# Side-chain changes in a nanobody against a NIPSNAP protein

The target is a bacterial NIPSNAP domain-containing protein. The site is largely helical, with an alanine-rich surface bordered by a tryptophan and several charged residues.

Target sequence: MKRVLEIRSYRLKAGSRAAFHALVTEQSMPLHRKWGMDVVSHGPSLHDPDAYFLMRAYDDLAHLSASQAAFYATDAWREGPRDAIVALIEADANTVICLPATAIEGLRTP

The binder is a nanobody with three binding loops, CDR1 to CDR3. Both chains are numbered sequentially, without an antibody numbering scheme.

Starting binder sequence: EVQLVESGGGLVQPGGSLTLSCAASGFTFSSYFMAWYRQAPGKKRELVAGITSGGSAAYMDSVKGRFTISRDNAKNSVYLQMNSLRAEDTAVYYCARLRRTPDGDGYEVLSWGQGTLVTVSS

Co-folded model of the target and the binder:
Amino acid sequence: MKRVLEIRSYRLKAGSRAAFHALVTEQSMPLHRKWGMDVVSHGPSLHDPDAYFLMRAYDDLAHLSASQAAFYATDAWREGPRDAIVALIEADANTVICLPATAIEGLRTP
Amino acid sequence: EVQLVESGGGLVQPGGSLTLSCAASGFTFSSYFMAWYRQAPGKKRELVAGITSGGSAAYMDSVKGRFTISRDNAKNSVYLQMNSLRAEDTAVYYCARLRRTPDGDGYEVLSWGQGTLVTVSS
């Protein structure tokens, strides 16, 4: 059984990672849970104090497209943390890969 | 002129079903992400379900398995089949047309319908 894993890598504005992490943990993650998004893991990258990652899983590319579009269309996101989060992002990259479901379960943060 | 016209709302008992319809005109319907939002009295509006131009659907967690969004691009219409209705589903339901923001991390609502009231009460 295979699923799709989205890996987002963020370059944050200098000195802003603690604030970004607080916004993600305290505001973005509760919204993800309420909407039913499958967040596999997120957090600071060890190699660079301004780097951060987010991993989310989906059933396939169609599910990724619909689920992500709907989440970003919610009023809770658009009128909540979006502007504050996006303001701290200098650049980002997104990579989408296919993995066995068991491999994705091994990536989850306890 | 862009118009989104909802219909199908009404009074229904808990456990009942309703089908909402949204007739669209004035734009290339097949090119847009369409969604149903709802707003209960005294609460913030929330997205219930959305559907991509290609027909892929997503739902808020509390309606998964009970509600189904669909679209008919030939009829320029989007639908919301609501089953196993609960008192908490009572709200005004709005059809919306959305466009992805240039940064790709959001959507903006370009058009709203006038809304149709769904009341779930015994």
């Amino acid at each position: 059984m295979k699923r799709v894993l989205e890996i987002r890598s963020y370059r944050l504005k200098a000195g802003s990672r603690a604030a970004f992490h607080a916004l993600v943990t305290e505001q973005s993650m509760p919204l993800h849970r309420k909407w039913g998004m499958d967040v596999v893991s997120h957090g600071p990258s060890l190699h660079d104090p301004d780097a951060y990652f987010l991993m989310r899983a989906y059933d396939d590319l169609a599910h990724l497209s619909a689920s992500q579009a709907a989440f970003y269309a919610t009023d809770a996101w658009r009128e909540g943390p979006r502007d504050a989060i996006v303001a701290l992002i200098e650049a980002d990259a997104n990579t989408v890969i296919c993995l066995p479901a068991t491999a994705i379960e091994g990536l989850r943060t306890p | 002129e862009v118009q989104l016209v909802e219909s199908g709302g009404g009074l229904v008992q808990p456990g009942g079903s309703l089908t909402l319809s949204c007739a669209a005109s004035g734009f290339t319907f097949s090119s847009y992400f369409m969604a149903w939002y709802r707003q209960a009295p005294g609460k913030k509006r929330e997205l219930v379900a959305g559907i991509t131009s290609g027909g892929s659907a997503a739902y808020m967690d509390s309606v998964k398995g009970r509600f189904t969004i669909s679209r008919d691009n030939a009829k320029n219409s989007v639908y919301l089949q609501m089953n196993s209705l609960r008192a908490e589903d009572t709200a005004v339901y709005y059809c919306a047309r959305l466009r992805r923001t240039p940064d790709g991390d959001g959507y903006e609502v370009l058009s709203w319908g006038q809304g149709t009231l769904v009341t779930v009460s015994s």

All structures and binding outcomes here are computed predictions, and none has been measured.

At the start, all three loops rest against the target's alanines between Ala62 and Ala73, and aspartates in CDR3 pair with target Arg8 and Arg82. In the binder's framework, Tyr37 hydrogen-bonds to the backbone of target Ala73, Arg45 forms a salt bridge with target Asp75, and Leu47 and Met60 meet target Trp35. Each variant is compared with the parent sequence, meaning the best design so far.

## Variant 1

Q: Binder Ser56 in CDR2 rests against target Ala62, and binder Asp103 in CDR3 forms a salt bridge with target Arg82. What follows from changing Ser56 to Asp and Asp103 to Ser?

A: Predicted binding is greatly reduced, and the parent sequence stays. The binder cannot be placed reliably, so its new contacts are unknown. Either a charge beside the nonpolar alanine or the missing ion pair could contribute.

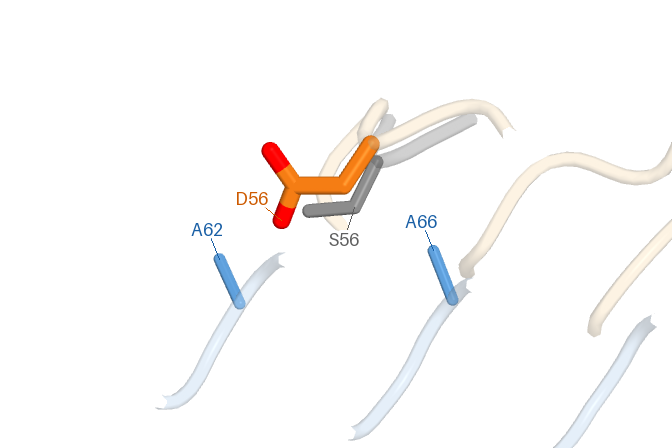
Ser56 to Asp beside target Ala62 and Ala66, with the old side chain gray, the new one orange and target residues blue. These views use one predicted model apiece and draw its polar contacts as dashes; the text goes by what most predictions agree on, which may be fewer bonds.

## Variant 2

Q: What if Ser56 to Asp, next to target Ala62, comes with Ala57 to Thr, at a CDR2 position that grazes target Ala66?

A: This pair is predicted to weaken binding sharply and is dropped. No dependable structure emerges. Suspicion falls on the recurring Asp56, since carboxylates are costly to strip of water, but that change is never made alone.

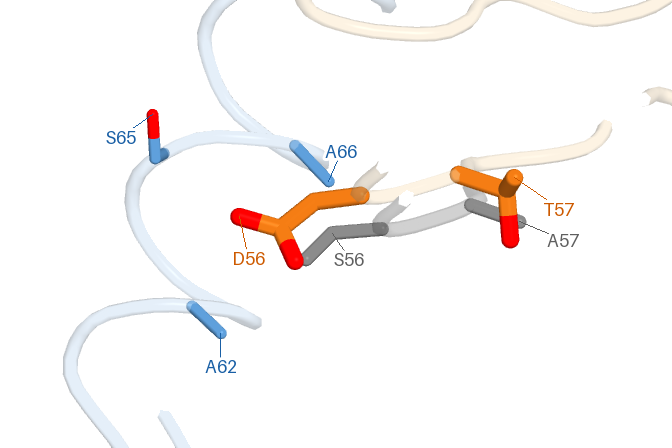
Ser56 to Asp and Ala57 to Thr, with target Ala62, Ser65 and Ala66.

## Variant 3

Q: Binder Ser56 and Ala58 lie against target Ala62 and Ala66, respectively. How does the design fare with Ser56 to Gly and Ala58 to His?

A: It is expected to be a much weaker binder and is set aside. Its placement is uncertain. Glycine may loosen CDR2, and a histidine ring may not fit where a methyl group meets the helix.

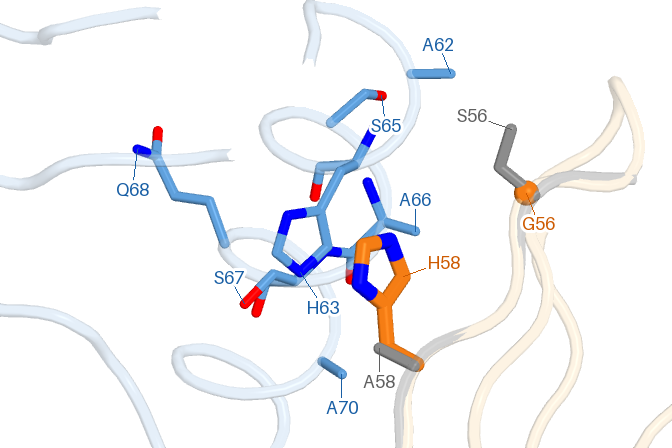
Ser56 to Gly and Ala58 to His, overlaid on the parent's pose near target Ala62, Ala66, Ser67 and Ala70.

## Variant 4

Q: Ser56 to Asp now accompanies Asp103 to Pro. What comes of altering these binder partners of target Ala62 and Arg82?

A: The modelled interface deteriorates severely, so neither change is kept. No trustworthy contacts can be read. Proline removes a charge and restricts the CDR3 backbone, though Asp56 remains a possible common cause with variants 1 and 2.

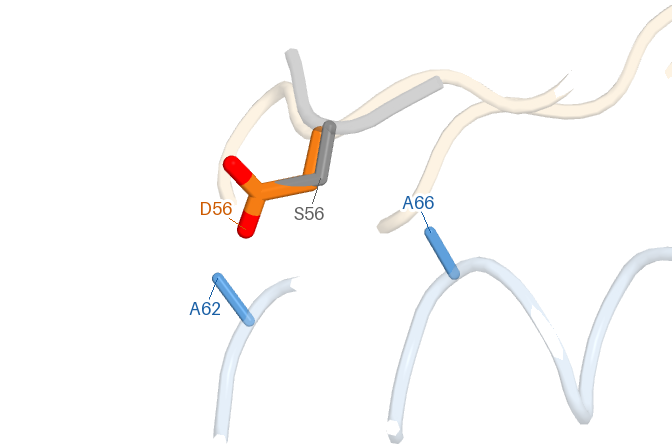
Ser56 to Asp, with target Ala62 and Ala66.

## Variant 5

Q: Binder Ala57 brushes target Ala66, while Gly106 in CDR3 lightly touches target Tyr72 and Arg82. What is the effect of Ala57 to Leu with Gly106 to Thr?

A: Predicted binding falls steeply, and the parent sequence stands. The binding arrangement is unresolved. Both changes add bulk, and threonine may also disfavor a backbone bend that glycine allows.

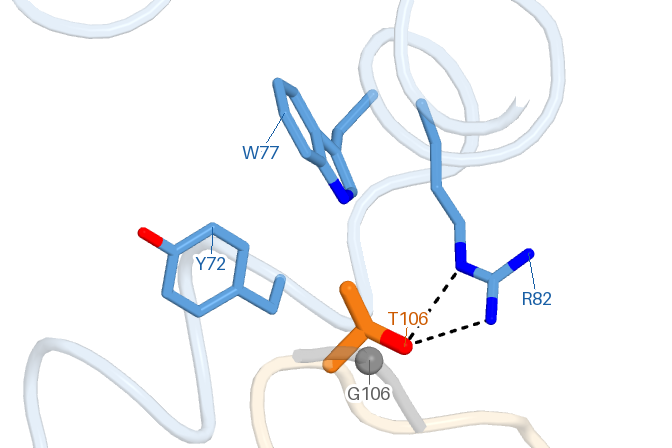
Gly106 to Thr, with target Tyr72, Trp77 and Arg82.

## Variant 6

Q: Binder Asp103 pairs with target Arg82. Binder Asp105 pairs with target Arg8 and has a backbone hydrogen bond with target Trp77. What do Asp103 to Asn and Asp105 to Lys do?

A: They are predicted to weaken binding greatly and are discarded. Although no reliable complex is available, electrostatics offers a likely reason: a loop facing arginines has one negative charge neutralized and another reversed.

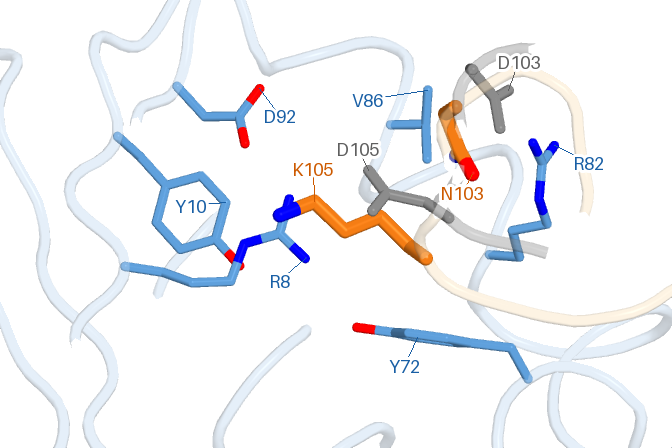
Asp103 to Asn and Asp105 to Lys, overlaid on the parent's pose near target Arg8, Tyr72, Arg82 and Asp92.

## Variant 7

Q: Near Asp105, the binder's partner for target Arg8, binder Tyr107 covers target Ala69, Tyr72 and Ala73 and has a backbone hydrogen bond with target Arg78. How about Asp105 to Trp with Tyr107 to Ile?

A: Predicted binding is reduced, and the parent sequence is retained. The new side chains cannot be located with confidence. Tryptophan cannot form the salt bridge, and branched isoleucine may cover the helix less well than a flat ring.

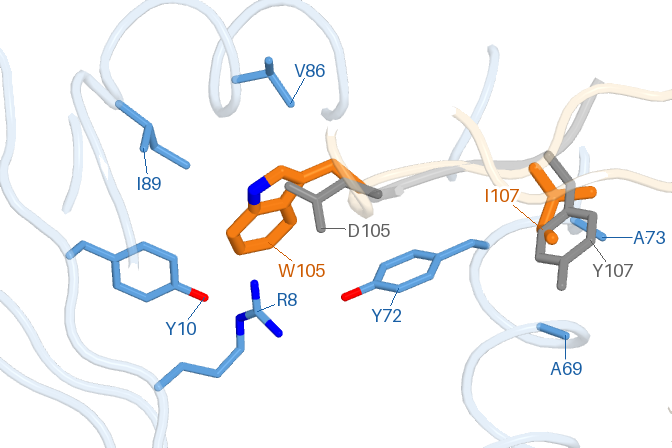
Asp105 to Trp and Tyr107 to Ile, with target Arg8, Tyr10, Ala69, Tyr72 and Ala73.

## Variant 8

Q: Binder Ala58 meets target Ala66, and binder Tyr107 lies over target Ala69, Tyr72 and Ala73. What happens when both grow, Ala58 to Phe and Tyr107 to Trp?

A: A far weaker binder is expected, and the pair is dropped. The prediction settles on no clear arrangement. Larger rings at positions already in contact may hold the binder away from the helix.

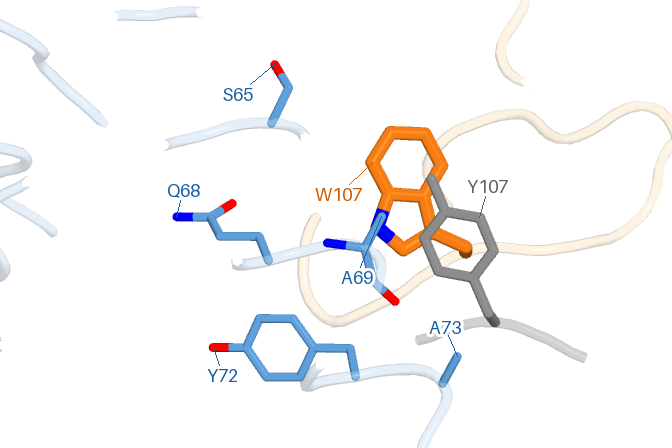
Tyr107 to Trp, with target Ser65, Gln68, Ala69, Tyr72 and Ala73.

## Variant 9

Q: In CDR3, Arg100 skims target Gln68 and Thr101 skims target Arg82. What results from Arg100 to Lys and Thr101 to Pro?

A: The changes are predicted to weaken binding and are not kept. The binder's position is uncertain, and such faint original contacts explain little. Lysine preserves the charge, while proline removes a backbone NH and might distort the loop here.

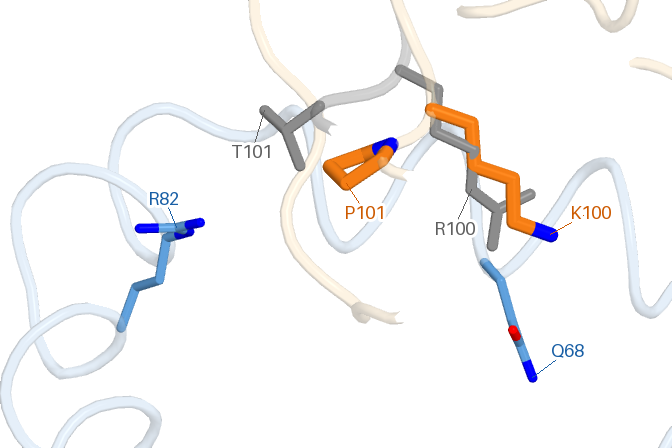
Arg100 to Lys and Thr101 to Pro, with target Gln68 and Arg82.

## Variant 10

Q: Binder Arg100 skims target Gln68, while Gly104 in CDR3 has no lasting target contact. What results from Arg100 to Lys and Gly104 to Pro?

A: Predicted binding is greatly improved, and this becomes the parent sequence. Lys100 makes no consistent contact, and Pro104 only grazes target Val86 and Asp92. Elsewhere, binder Ala58 gains contact with target Trp35, and binder Asp105 with target Tyr72. Binder Asp103 loses its salt bridge to target Arg82, and binder Tyr107 its backbone hydrogen bond with target Arg78. Proline may hold CDR3 in a better-fitting shape, although neither change is tested alone.

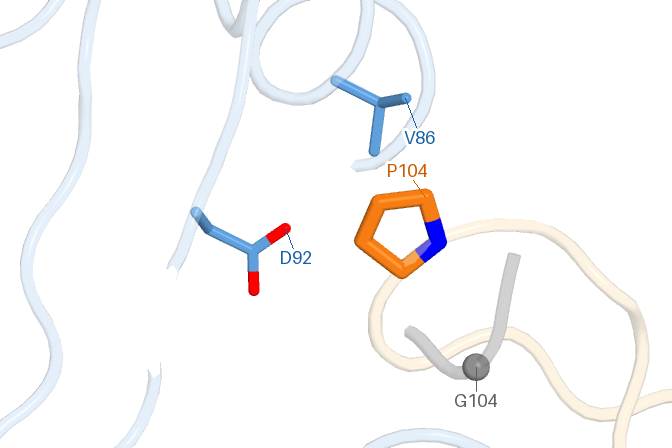
Gly104 to Pro, with target Val86 and Asp92.

## Variant 11

Q: Binder Ala57 now brushes target His63 and Ala66, and binder Thr101 has no regular target partner. How do Ala57 to Thr and Thr101 to Tyr affect the design?

A: The modelled interface deteriorates badly, and the parent sequence stays. There is no reliable structure to explain it. Every variant enlarging binder position 57 fares poorly, which suggests limited room, though each carries a second change.

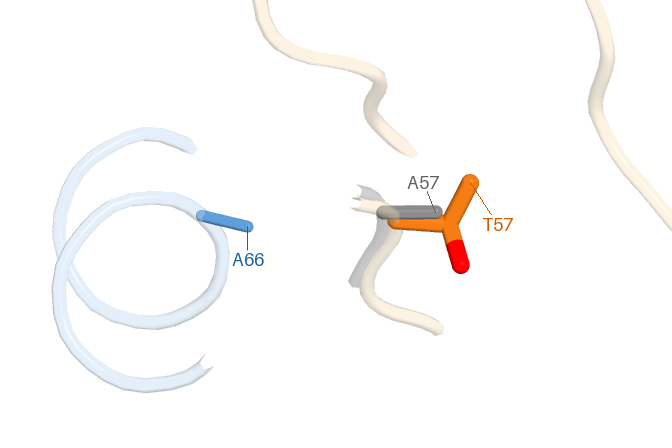
Ala57 to Thr, with target Ala66.

## Variant 12

Q: Neither Lys100 nor Asp103 of the binder holds a steady contact with the target. What happens with Lys100 to Arg and Asp103 to Pro?

A: This variant is expected to bind much more weakly and is set aside. Arg100 still has no regular partner, Pro103 grazes target Asp92, and binder Ala58 loses contact with target Trp35. Those shifts hardly explain so large a drop. Consecutive prolines may strain CDR3, or the lysine may matter indirectly.

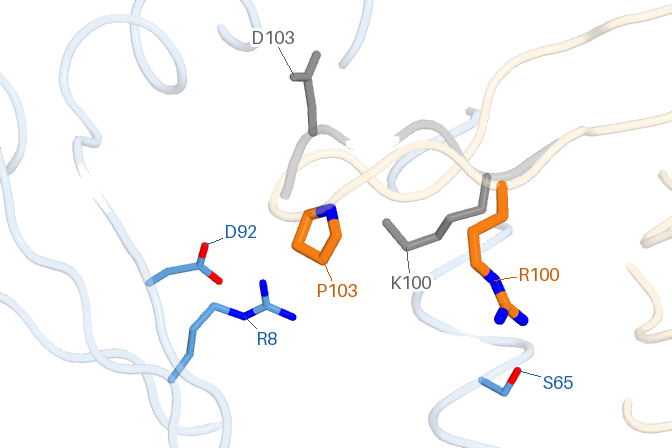
Lys100 to Arg and Asp103 to Pro, with the parent overlaid on the variant's pose near target Arg8, Ser65 and Asp92.

## Variant 13

Q: Binder Pro104 lightly touches target Val86 and Asp92, and binder Tyr107 covers target Ala69, Tyr72 and Ala73. What follows from Pro104 to Leu and Tyr107 to Lys?

A: Predicted binding is sharply reduced, so both are discarded. The complex is poorly defined. Leucine may release the loop's restraint, while lysine brings a positive charge toward an arginine-rich part of the target.

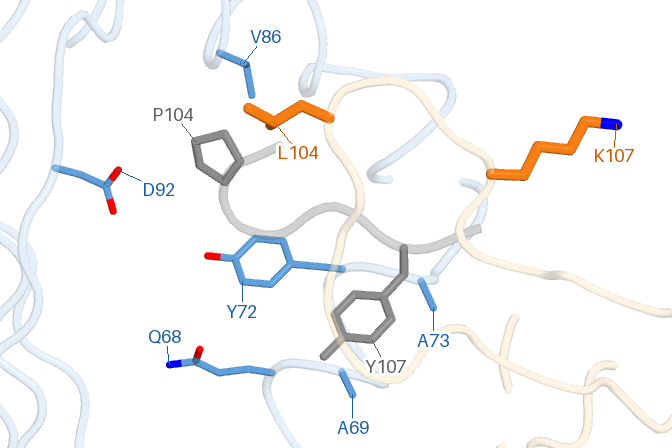
Pro104 to Leu and Tyr107 to Lys, overlaid on the parent's pose near target Ala69, Tyr72, Ala73, Val86 and Asp92.

## Variant 14

Q: Leu98 in CDR3 rests on target Ala73, part of the patch under binder Tyr107. What is the effect of Leu98 to Gly with Tyr107 to His?

A: Predicted binding is essentially unchanged, and the parent sequence is retained. Gly98 gives up the contact, but His107 covers the same patch as tyrosine and has a backbone hydrogen bond with target Arg82. Binder Asp105 and Val109 gain contact with target Trp77 and Arg78, respectively. These gains may offset the missing leucine.

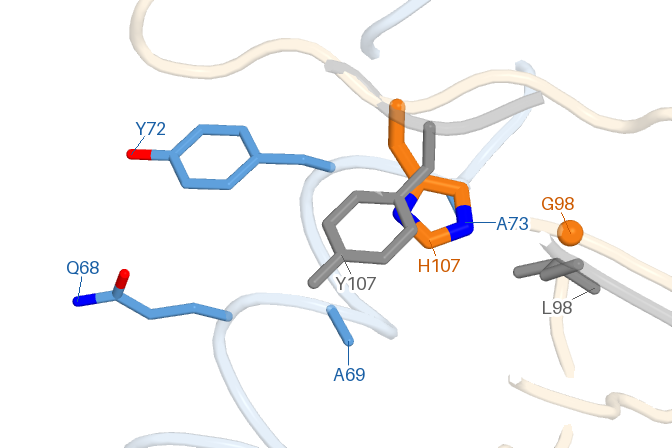
Leu98 to Gly and Tyr107 to His, with target Gln68, Ala69, Tyr72 and Ala73.

## Variant 15

Q: Phe33 in CDR1 lies against target Ala69 and Ala70, sharing Ala69 with binder Tyr107. What if Tyr107 to His comes with Phe33 to Tyr?

A: The combination is predicted to weaken binding severely and is dropped. It yields no dependable placement. Because His107 is tolerated in variant 14, albeit alongside Gly98, the likelier cause is the Tyr33 hydroxyl meeting a nonpolar surface.

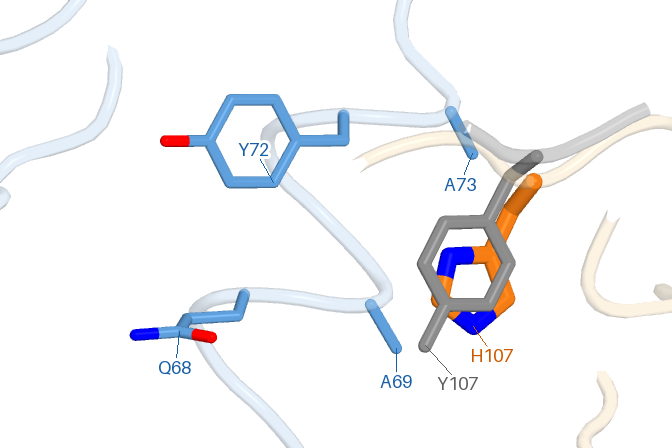
Tyr107 to His, with target Gln68, Ala69, Tyr72 and Ala73.

## Variant 16

Q: Binder Phe33 spans target Ala69 and Ala70, and Thr52 in CDR2 meets target Ser65 and Ala66. How does the design respond to Phe33 to Trp and Thr52 to Ile?

A: The modelled interface deteriorates greatly, and the parent sequence stands. Trp33 keeps only target Ala69, Ile52 retains threonine's partners, and binder Arg45 no longer fits closely against target Asp75. The larger ring may tilt the binder, though losing the threonine hydroxyl could also matter.

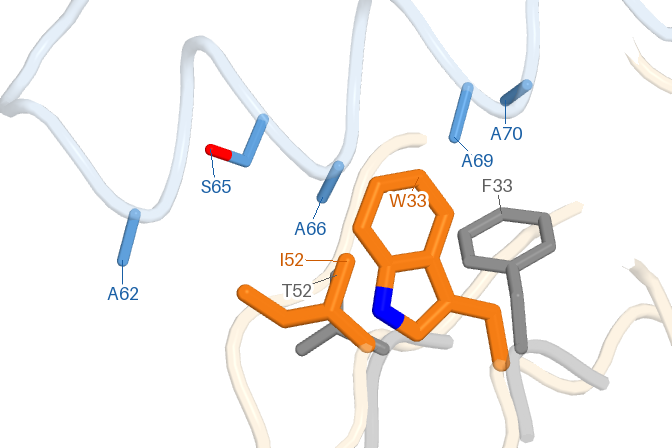
Phe33 to Trp and Thr52 to Ile, with target Ala62, Ser65, Ala66, Ala69 and Ala70.

## Variant 17

Q: Tyr59 in CDR2 brushes target Trp35, while binder Tyr107 covers target Ala69, Tyr72 and Ala73. What do Tyr59 to Phe and Tyr107 to Glu do?

A: A weaker binder is expected, so neither is kept. Both positions retain their partners, binder Asp103 regains its salt bridge to target Arg82, and binder Asp105 gains contact with target Trp77. The contacts do not explain the decline, but a carboxylate may be costly on this largely nonpolar patch.

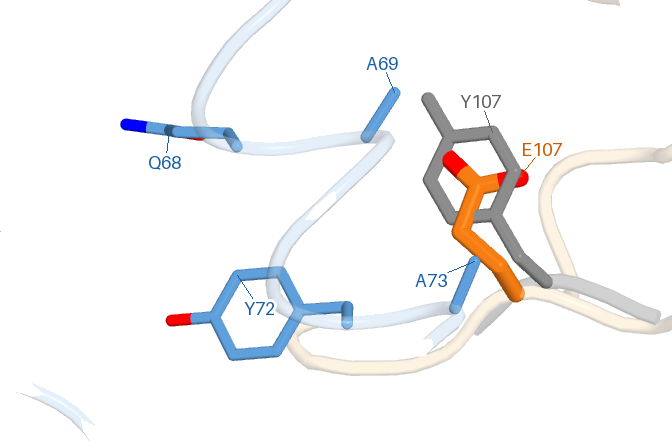
Tyr107 to Glu, with target Gln68, Ala69, Tyr72 and Ala73.

## Variant 18

Q: The same binder tyrosines, one beside target Trp35 and the other over target Ala69, Tyr72 and Ala73, change again. What comes of Tyr59 to Asp with Tyr107 to Leu?

A: Predicted binding drops far below that of the parent sequence, which stays. The new contacts cannot be trusted. Aspartate may disturb packing around CDR2, and leucine may match the helix less well than tyrosine.

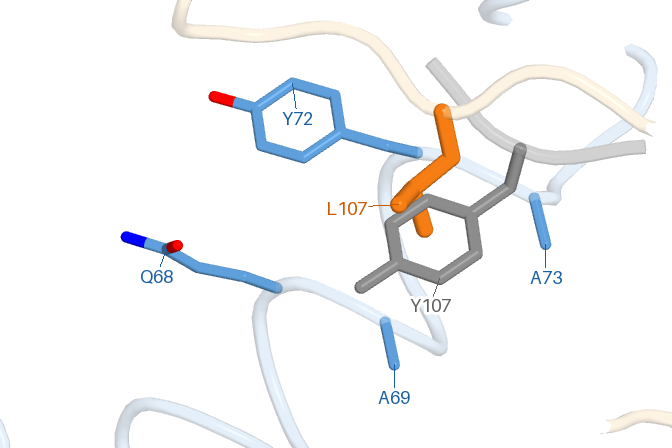
Tyr107 to Leu, with target Gln68, Ala69, Tyr72 and Ala73.

## Variant 19

Q: Gly54 in CDR2 has no lasting target contact, and binder Leu98 rests on target Ala73. What happens with Gly54 to Glu and Leu98 to Ile?

A: The pair is predicted to strengthen binding greatly, and both changes are carried forward. Glu54 finds no steady partner, and Ile98 stays on target Ala73. The new contacts come from binder Glu108, which forms salt bridges with target Arg78 and Arg82. Branched isoleucine may reposition CDR3, or the added negative charge may help indirectly. The two contributions cannot be separated.

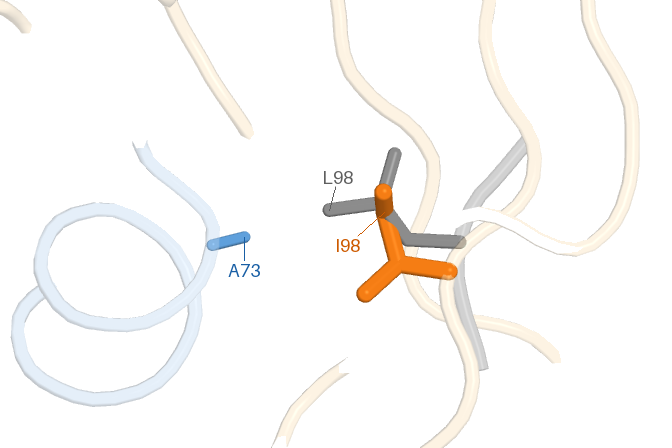
Leu98 to Ile, with target Ala73.

## The resulting design

Variant 19 is the best overall and is expected to be a far stronger binder than the start. It carries Gly54 to Glu, Leu98 to Ile, Arg100 to Lys and Gly104 to Pro, and its interface is predicted with confidence.

Final binder sequence: EVQLVESGGGLVQPGGSLTLSCAASGFTFSSYFMAWYRQAPGKKRELVAGITSEGSAAYMDSVKGRFTISRDNAKNSVYLQMNSLRAEDTAVYYCARIRKTPDPDGYEVLSWGQGTLVTVSS

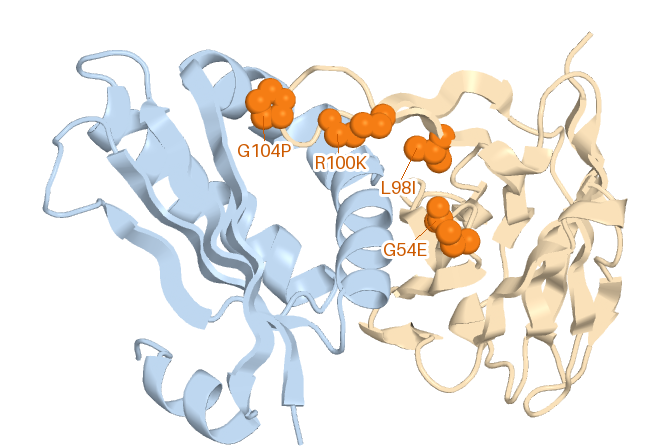
The whole final complex, with the target pale blue, the binder pale orange and side chains that differ from the start as orange spheres.

## What this target wants from a binder

Because changes come in pairs, preferences at single positions are inferences. Over the target's alanine-rich helix, the predictions favor a close fit from binder Phe33, Ile98 and Tyr107. Histidine at 107 is tolerated together with glycine at 98. In CDR2 they favor small side chains: Thr52, Ser56, Ala57 and Ala58.

Around that center, the favored design matches target arginines with acidic residues, binder Asp105 for target Arg8 and binder Glu108 for target Arg78 and Arg82. Its framework keeps Tyr37 and Leu47 at target Ala73, Arg45 at target Asp75, and Met60 and the Asp61 backbone at target Trp35. Binder Glu54, Lys100 and Pro104 touch little or nothing, so any benefit is probably indirect, through loop shape or charge.

The predictions disfavor variants that enlarge binder positions 33, 57 or 58, put aspartate at 56, remove the acid at 105, or place a charged, aliphatic or oversized side chain at 107. Proline appears in an improved design at 104, but only in designs with reduced predicted binding at 101 and 103.